Changing a nanobody against a helix-turn-helix transcriptional regulator

The target is a helix-turn-helix transcriptional regulator from Steroidobacteraceae.

Target sequence: MSTIRAESKRYFAALGAHICQLRKARGMTQAELSRAIGVSQQAVFAYELGERRVSVLILARVAKVFAMPVEQLIGMARPVHDRKRRVSHRAIRHAERLMALSKTQQRFVVRILDLLEDRSAAGK

Starting nanobody, numbered sequentially along the chain: QVQLVESGGGLVQVGGSLRLSCVVSGSTSSFILMGWYRQAPGKRREMVADIFNTGVIFYAGSVKGRFTISRDNAKKTSYLQMNNVKPEDTGVYYCRLLRGRSYWGQGTQVTVSS

Predicted complex (target, then binder):
């Protein structure tokens, strides 16, 4: 049955486009990503077009460079209840801004989030 | 806001050694790479060495085995140790930090004389 081949082709095309989007959001060229993960620039080009399958080892290296969990990179991060609840590039940039703060400042921001979440729960 | 200041450039004889430093002010969290680039007169700026947030290091073929990039996280400083320098190493050396965009230092001149 050719269903798995068609699904695989669609999957790696989507994964490649996602990698391209994440790379560009970080200001990286394909050459820079290729150096960071130990492959040729041609391989990165092929990965991003979905014309070459990305091995688990290469995915792990990409995830480390992008500072994100592998499961999030491949679209298996919990919970995704529908397709519209994906982490936006804006959200990624805001997370990076938070990580740049001191630990004390980070704890303060988290406490604000906790208070807002408690108000939402209390409003039931 | 991120600012980079290079130092350590100057005149060095062929076969000699020189150590460049780049001090980063501001946060270096969430960086993708820190690197060194160089530009000779009339030539394009070229990558010399990159150190990625993962610890992976990459050298241009022309400097591999002669130059060493390193980093001191406590001092927010990147170093480029230049050994066995050649005339072709002459140029302006720039420090780079990639963090959503590239930040560049002002450059430091390295001149290799015979």
């Amino acid at each position: 049955m050719s269903t798995i081949r068609a699904e695989s082709k669609r999957y790696f095309a989507a994964l490649g486009a996602h990698i391209c989007q994440l790379r560009k959001a970080r200001g990286m060229t394909q050459a820079e990503l290729s150096r960071a993960i130990g492959v040729s620039q041609q391989a990165v080009f092929a990965y991003e077009l979905g014309e070459r399958r990305v091995s688990v080892l290469i995915l792990a290296r990409v995830a480390k460079v992008f500072a994100m969990p592998v499961e999030q990179l491949i679209g298996m991060a919990r919970p995704v209840h529908d397709r519209k609840r994906r982490v936006s590039h804006r959200a990624i940039r805001h997370a990076e801004r938070l990580m740049a703060l001191s630990k004390t400042q980070q704890r303060f921001v988290v406490r604000i989030l906790d208070l807002l979440e408690d108000r939402s729960a209390a409003g039931k | 806001q991120v600012q980079l200041v290079e130092s350590g450039g100057g005149l060095v004889q062929v076969g000699g050694s020189l150590r460049l430093s780049c001090v980063v002010s501001g946060s270096t969290s969430s960086f993708i790479l820190m690197g060194w680039y160089r530009q000779a007169p009339g030539k394009r700026r070229e990558m010399v060495a990159d150190i990625f947030n993962t610890g992976v290091i990459f050298y241009a073929g022309s400097v591999k085995g002669r130059f060493t990039i390193s980093r001191d996280n406590a001092k927010k400083t990147s170093y480029l140790q230049m050994n066995n320098v050649k005339p072709e190493d002459t140029g302006v050396y720039y420090c780079r930090l990639l963090r959503g965009r590239s930040y560049w230092g002002q450059g430091t001149q390295v001149t290799v004389s015979s």

All structures and binding outcomes here are predicted, and none has been measured.

What does R96K do to the binder, whose Arg96 in CDR3 forms a salt bridge with target Glu32?

Result: The change is predicted to be advantageous, and this candidate becomes the parent, the design on which further changes are made. Lys96 keeps the salt bridge, so the contacts alone do not explain the gain.

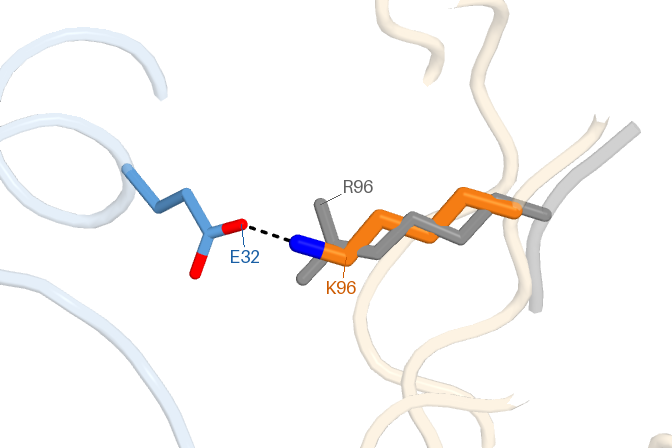
R96K beside target Glu32, with the old side chain gray, the new one orange and the target blue. In every panel, a dashed line is a polar contact in that particular model; the discussion ignores those that don't recur across predictions.

How does D50M/F52V/L98F fare? In the binder's CDR2, Asp50 forms a salt bridge with target Arg35, and Phe52 rests on target Glu32, Arg35 and Ala36. Leu98 in CDR3 lies against the target loop at Gly27 and Met28.

Result: The candidate comes out far behind in the prediction and is dropped. In a shifted pose, Met50 touches target Glu32 and Arg35, Val52 only Arg35, and Phe98 Arg26, Met28 and Val65. Binder Lys96 and Ser102 gain hydrogen bonds to the target backbone, but binder Asn53 loses its bond to Val65. The lost salt bridge may contribute, though no change is isolated.

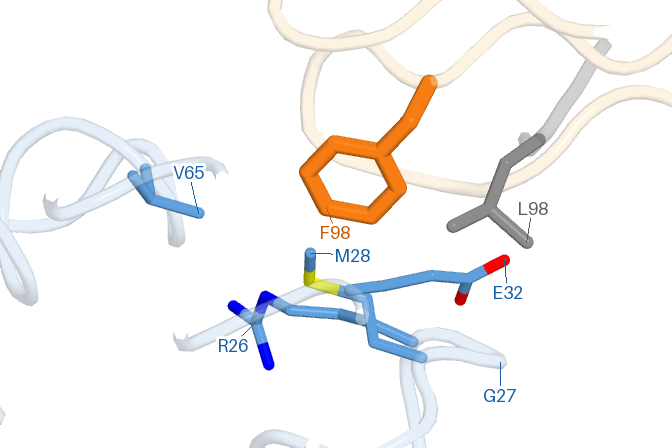
L98F with target Arg26, Gly27, Met28, Glu32 and Val65.

What follows from I32L/F52R/T54Y? Binder Ile32 in CDR1 touches target Met28. In CDR2, Phe52 covers target Glu32, Arg35 and Ala36, while Thr54 meets target Lys64 and Val65.

Result: The set is predicted to be severely damaging, and the parent stays. The binder cannot be placed reliably, so its new contacts are unknown. Arg52 might be repelled by target Arg35, but any of the changes could be responsible.

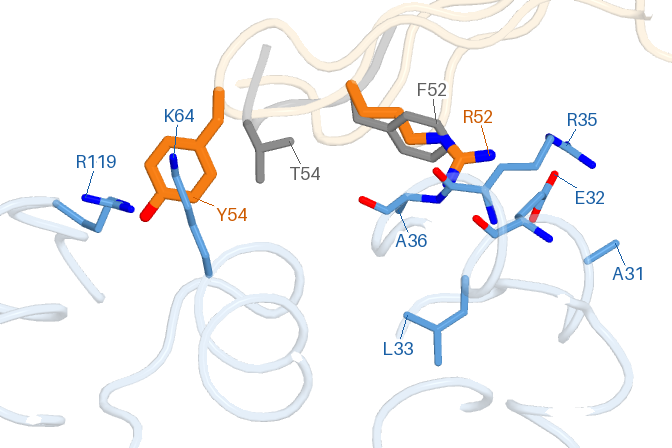
T54Y and F52R overlaid on the parent's pose, with target residues including Glu32, Arg35, Ala36 and Lys64.

What about I32V alone, which shortens the binder side chain touching target Met28?

Result: This is predicted to destabilize the complex greatly and is discarded. No dependable pose emerges. Valine is just one carbon smaller than isoleucine, which suggests that this nonpolar contact depends on a close fit.

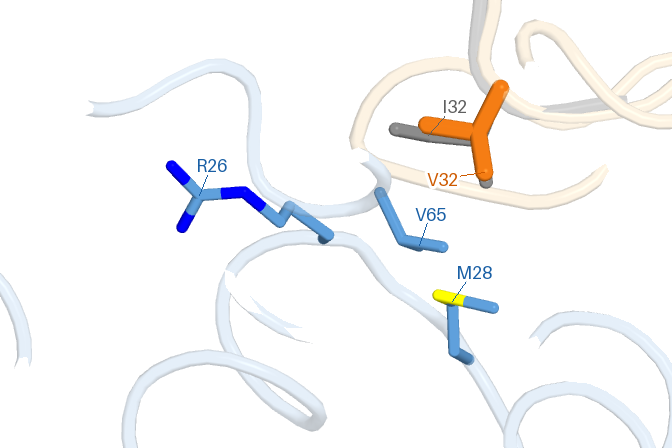
I32V with target Arg26, Met28 and Val65.

How does G100L affect CDR3, where binder Gly100 only grazes target Ala25, Arg26 and Gly27?

Result: The prediction puts this candidate far behind the parent, which is retained. Its placement on the target is uncertain. There may be no room for a side chain here, or the loop may need a backbone shape that glycine adopts easily.

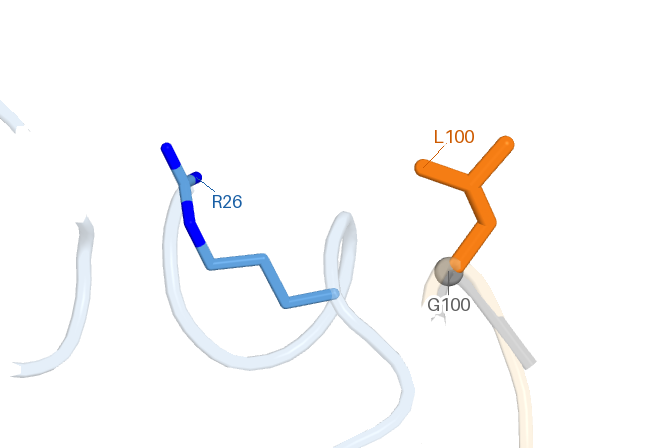
G100L overlaid on the parent's pose, beside target Arg26.

What happens with V56R in CDR2, where binder Val56 makes only glancing contact with target Arg35 and Ala36?

Result: The change is predicted to stabilize the complex and joins R96K in the parent. Arg56 hydrogen bonds to the backbone of target Arg35 and rests against Ala36. Its longer reach probably outweighs both the nearby positive charge of target Arg61 and the loss of contact between binder Phe52 and target Glu32.

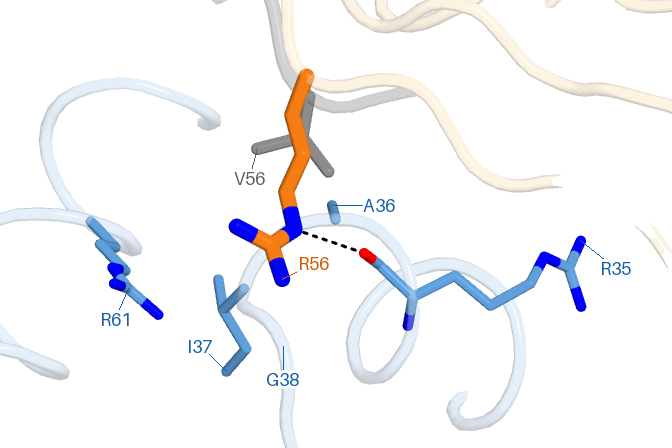
V56R with target Arg35, Ala36, Ile37, Gly38 and Arg61, the earlier binder overlaid on the candidate's pose.

Where does S27M/R56K/L98F lead? Binder Ser27 in CDR1 has no consistent target contact, Arg56 holds the target's Arg35 backbone and Ala36, and Leu98 sits on target Gly27 and Met28.

Result: Together these changes are predicted to be highly damaging, and none is kept. There is no trustworthy pose to inspect. L98F also appeared in an earlier losing set, so its bulk is a suspect, though unproven.

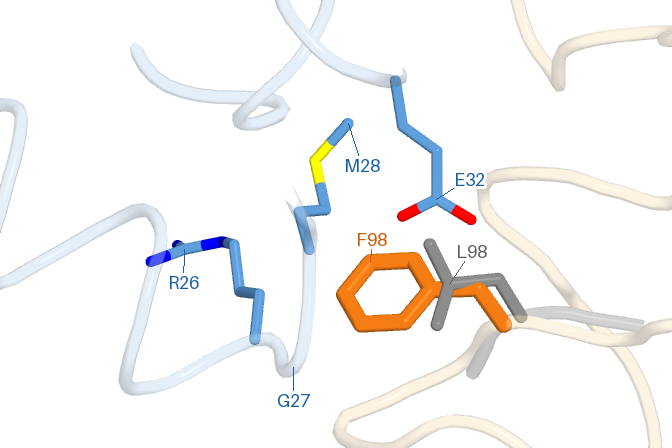
L98F with target Arg26, Gly27, Met28 and Glu32.

What is the effect of I57L, at a binder CDR2 position with no lasting target contact?

Result: The swap is predicted to be tolerated, without a clear gain, so the parent keeps Ile57. Leu57 does not engage the target either, which probably explains the indifference.

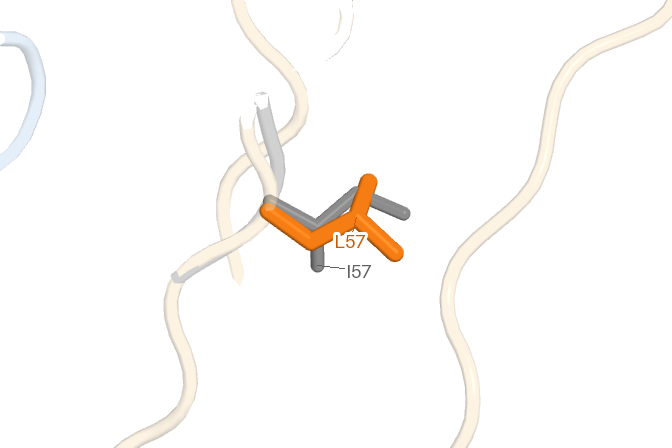
I57L in overlay, with no target residue near enough to draw.

How does S29H/D50E/F58V compare with the parent? Binder Ser29 in CDR1 makes no regular target contact. In CDR2, Asp50 pairs with the charge of target Arg35, and Phe58 lies against that same arginine.

Result: This candidate comes out ahead in the prediction, and all three changes are carried forward. Glu50 keeps the salt bridge despite lying near the like charge of target Glu32, Val58 still touches Arg35, and His29 finds no steady partner. Binder Met47 in the framework leaves Arg35, and binder Arg56 is no longer close to target Arg61. The longer acid may meet Arg35 more comfortably, but the credit belongs to the set.

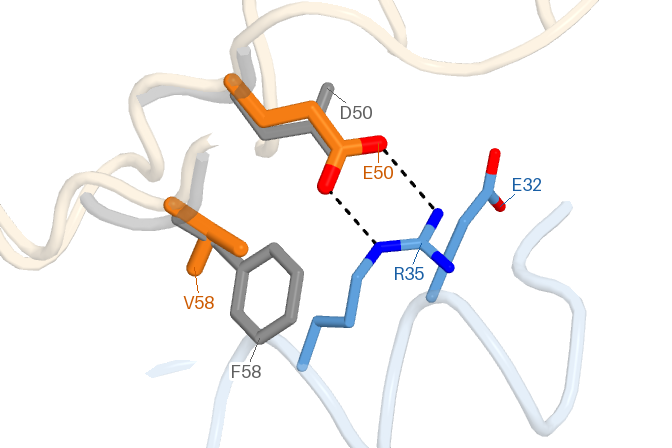
D50E and F58V with target Glu32 and Arg35.

What comes of F52H, which exchanges the binder ring lying on target Arg35 and Ala36?

Result: Histidine is predicted to destabilize the complex sharply, so Phe52 stays. His52 touches the same residues, and binder Met47 regains contact with Arg35, so the contacts do not account for the loss. A smaller, more polar ring may cover this helix surface less well.

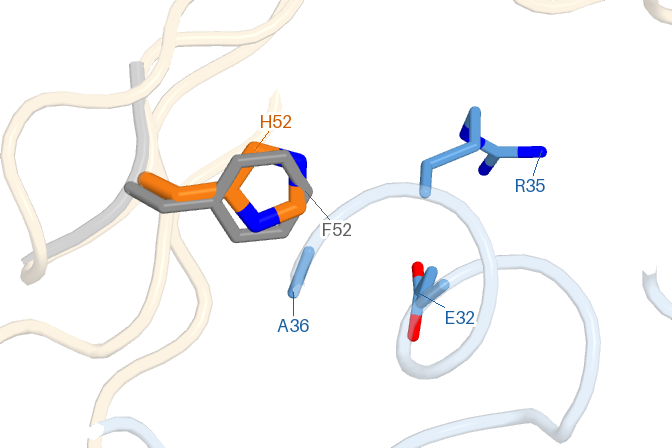
F52H with target Glu32, Arg35 and Ala36.

And R101K in CDR3, where binder Arg101 just brushes target Arg26?

Result: The candidate comes out about level in the prediction and is not adopted. Lys101 has the same charge and the same faint contact, so the target probably sees little difference.

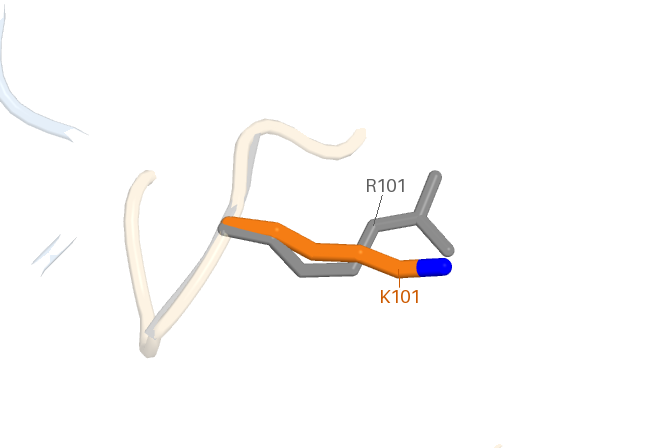
R101K, with no target residue within drawing range.

What does I32F do where binder Ile32 nestles against target Arg26 and Met28?

Result: The change is predicted to be damaging, and Ile32 remains. Phe32 keeps both contacts and also reaches target Phe66, yet the added contact brings no net benefit. Since the smaller valine also lost, shape seems to matter here more than size alone.

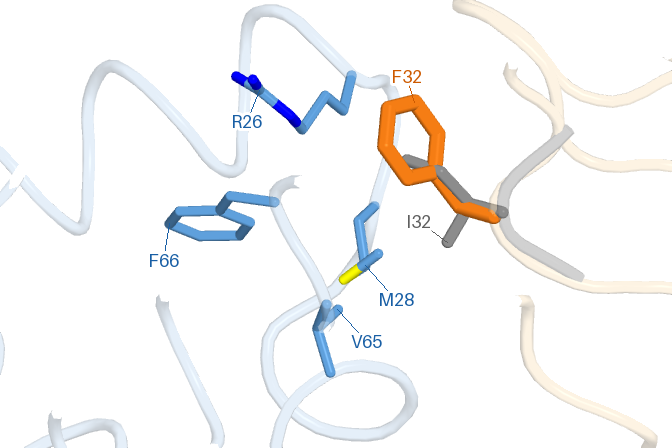
I32F with target Arg26, Met28, Val65 and Phe66, the parent overlaid on the candidate's pose.

How does the complex respond to L33E/T54Y/S102E? Binder Leu33 in CDR1 touches target Glu32, Thr54 meets target Lys64 and Val65, and Ser102 in CDR3 has no settled contact.

Result: The combination is predicted to destabilize the complex severely and is set aside. No reliable binding arrangement is found. Binder Glu33 could be repelled by target Glu32, and Tyr54 could crowd its site, but these effects cannot be separated.

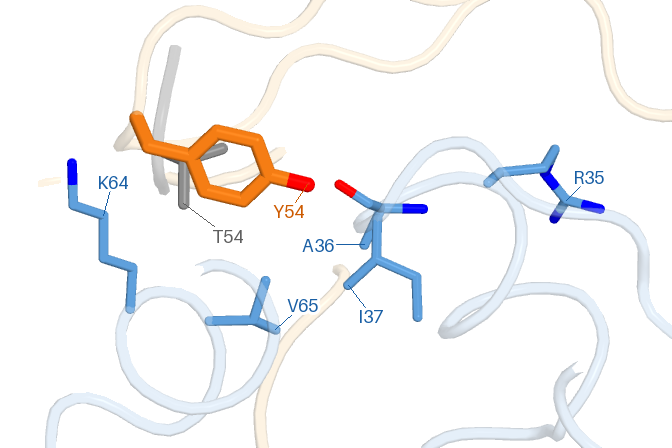
T54Y overlaid on the parent's pose, with target Arg35, Ala36, Ile37, Lys64 and Val65.

What about E50W/R56K/L98V? Binder Glu50 forms the salt bridge to target Arg35, Arg56 bonds to that residue's backbone and touches target Ala36, and Leu98 covers target Gly27 and Met28.

Result: In the prediction this candidate falls far behind, leaving the parent in place. Trp50 lies against target Ala31, Glu32 and Arg35 without a salt bridge, while Lys56 and Val98 preserve the earlier contacts. The missing charge pair is a plausible cause, though the shorter Val98 may also matter.

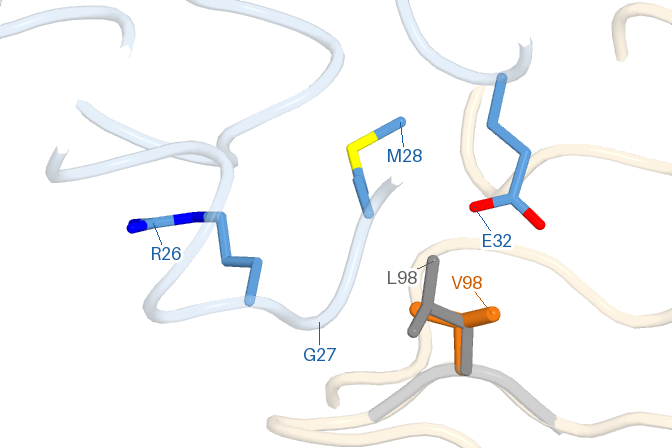
L98V with target Arg26, Gly27, Met28 and Glu32, the parent overlaid on the candidate's pose.

What happens under I32Q/F52L/L98I? Binder Ile32 contacts target Arg26 and Met28, Phe52 contacts target Arg35 and Ala36, and Leu98 contacts target Gly27 and Met28.

Result: These changes are predicted to be very damaging and are not kept. The binder's position is unresolved. Reshaping three nonpolar contacts, and making one polar, probably spoils the fit.

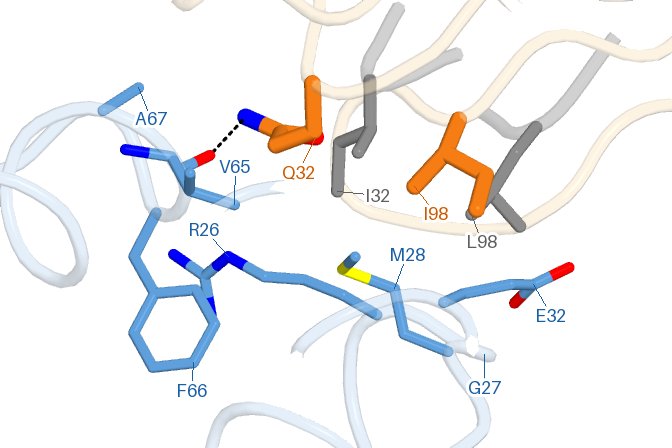
I32Q and L98I with target residues including Arg26, Gly27, Met28 and Val65.

How does T54K/L98F/S102L turn out? Binder Thr54 rests on target Lys64 and Val65, Leu98 rests on target Gly27 and Met28, and Ser102 lacks a regular partner.

Result: It comes out far behind in the prediction, and the parent stands. No pose can be trusted. Lys54 would bring a positive charge toward target Lys64, and Phe98 may be too bulky, but neither idea is tested alone.

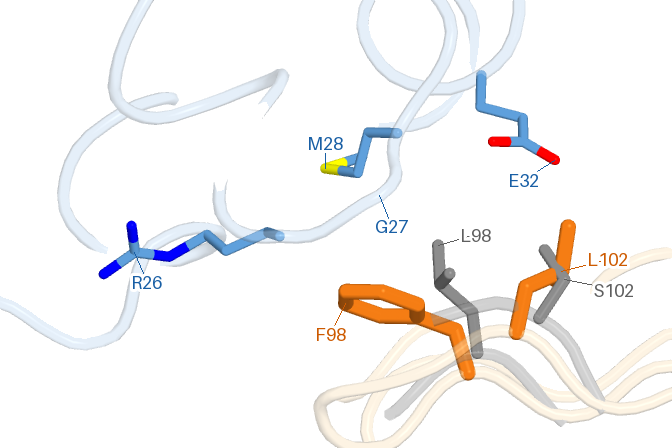
L98F and S102L overlaid on the parent's pose, with target Arg26, Gly27, Met28 and Glu32.

What does K96W bring, given that binder Lys96 forms a salt bridge with target Glu32?

Result: Tryptophan is predicted to be strongly damaging, so Lys96 is retained. The candidate has no well-defined placement. A large neutral ring cannot pair with the acid as lysine and arginine do, and it may not fit either.

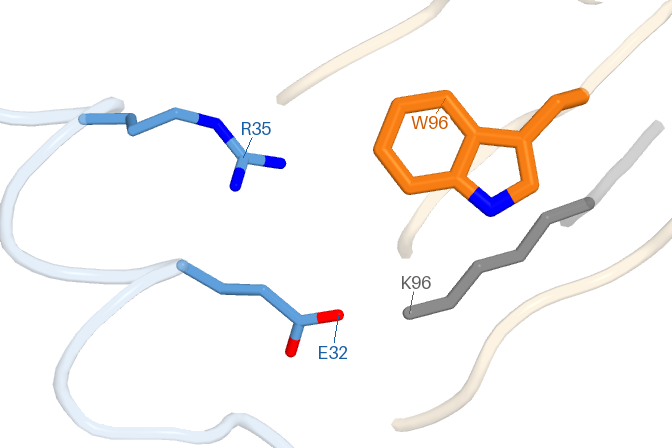
K96W with target Glu32 and Arg35.

What does R56K do by itself, where binder Arg56 bonds to the backbone of target Arg35 and touches Ala36?

Result: Lysine is predicted to be tolerated, with no clear advantage, and Arg56 stays. Lys56 touches Ala36 without the hydrogen bond, so a long, positive side chain may matter more than that bond. The earlier losing sets containing R56K therefore probably suffered from their other changes.

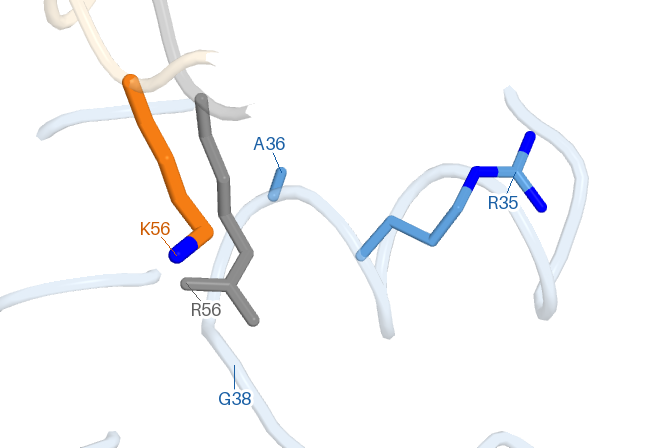
R56K with target Arg35, Ala36 and Gly38.

How does L33Y fare where binder Leu33 leans on target Glu32?

Result: The change is predicted to destabilize the complex greatly and is rejected. Tyr33 still touches Glu32. Binder Met47 and Phe52 gain contacts with target Arg35 and Glu32, respectively, while binder Ile32 loses target Met28. The larger ring may disturb the neighboring fit.

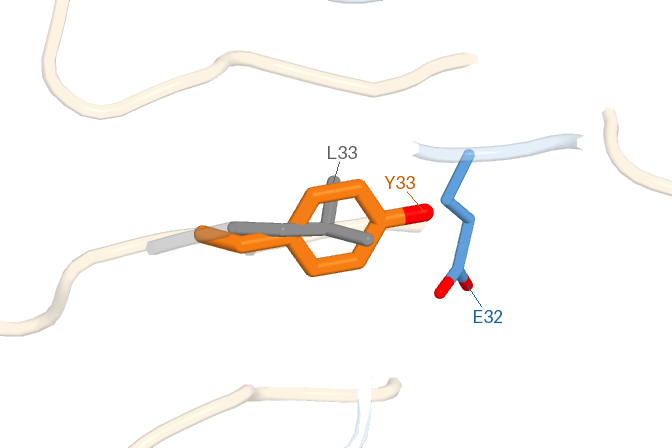
L33Y beside target Glu32, the parent overlaid on the candidate's pose.

The best design carries S29H/D50E/V56R/F58V/R96K. It comes out far ahead of the starting nanobody in the prediction, with a confidently modelled interface.

Final sequence: QVQLVESGGGLVQVGGSLRLSCVVSGSTHSFILMGWYRQAPGKRREMVAEIFNTGRIVYAGSVKGRFTISRDNAKKTSYLQMNNVKPEDTGVYYCKLLRGRSYWGQGTQVTVSS

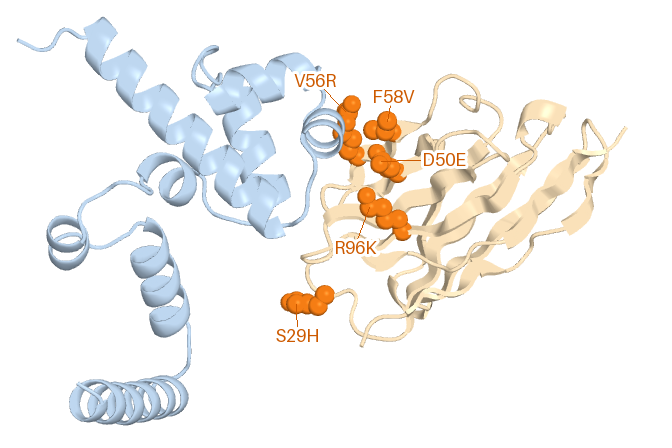
The whole final complex, with the target pale blue, the binder pale orange and side chains that differ from the start as orange spheres.

Against this target, the predictions favor a binder that answers two charges on a helix: an acid at binder position 50 for target Arg35, and a base at 96, preferably lysine, for target Glu32. They also favor arginine or lysine at binder position 56, beside target Ala36. Valine serves at 58, at least alongside His29 and Glu50.

Around these charges, they favor closely fitting nonpolar side chains: binder Ile32 on target Arg26 and Met28, Leu33 on Glu32, Phe52 on Arg35 and Ala36, and Leu98 on Gly27 and Met28. Binder Asn53 bonds to the backbone of target Val65, and the small Thr54 meets Lys64 and Val65. The evidence for positions 50, 54, 58 and 98 comes only from combined changes, and Asn53 is never varied.

The predictions argue against shrinking or enlarging binder Ile32, putting tyrosine at 33 or histidine at 52, adding bulk at Gly100, and giving up either salt bridge. Conservative swaps at the peripheral positions 57 and 101 are predicted to make little difference.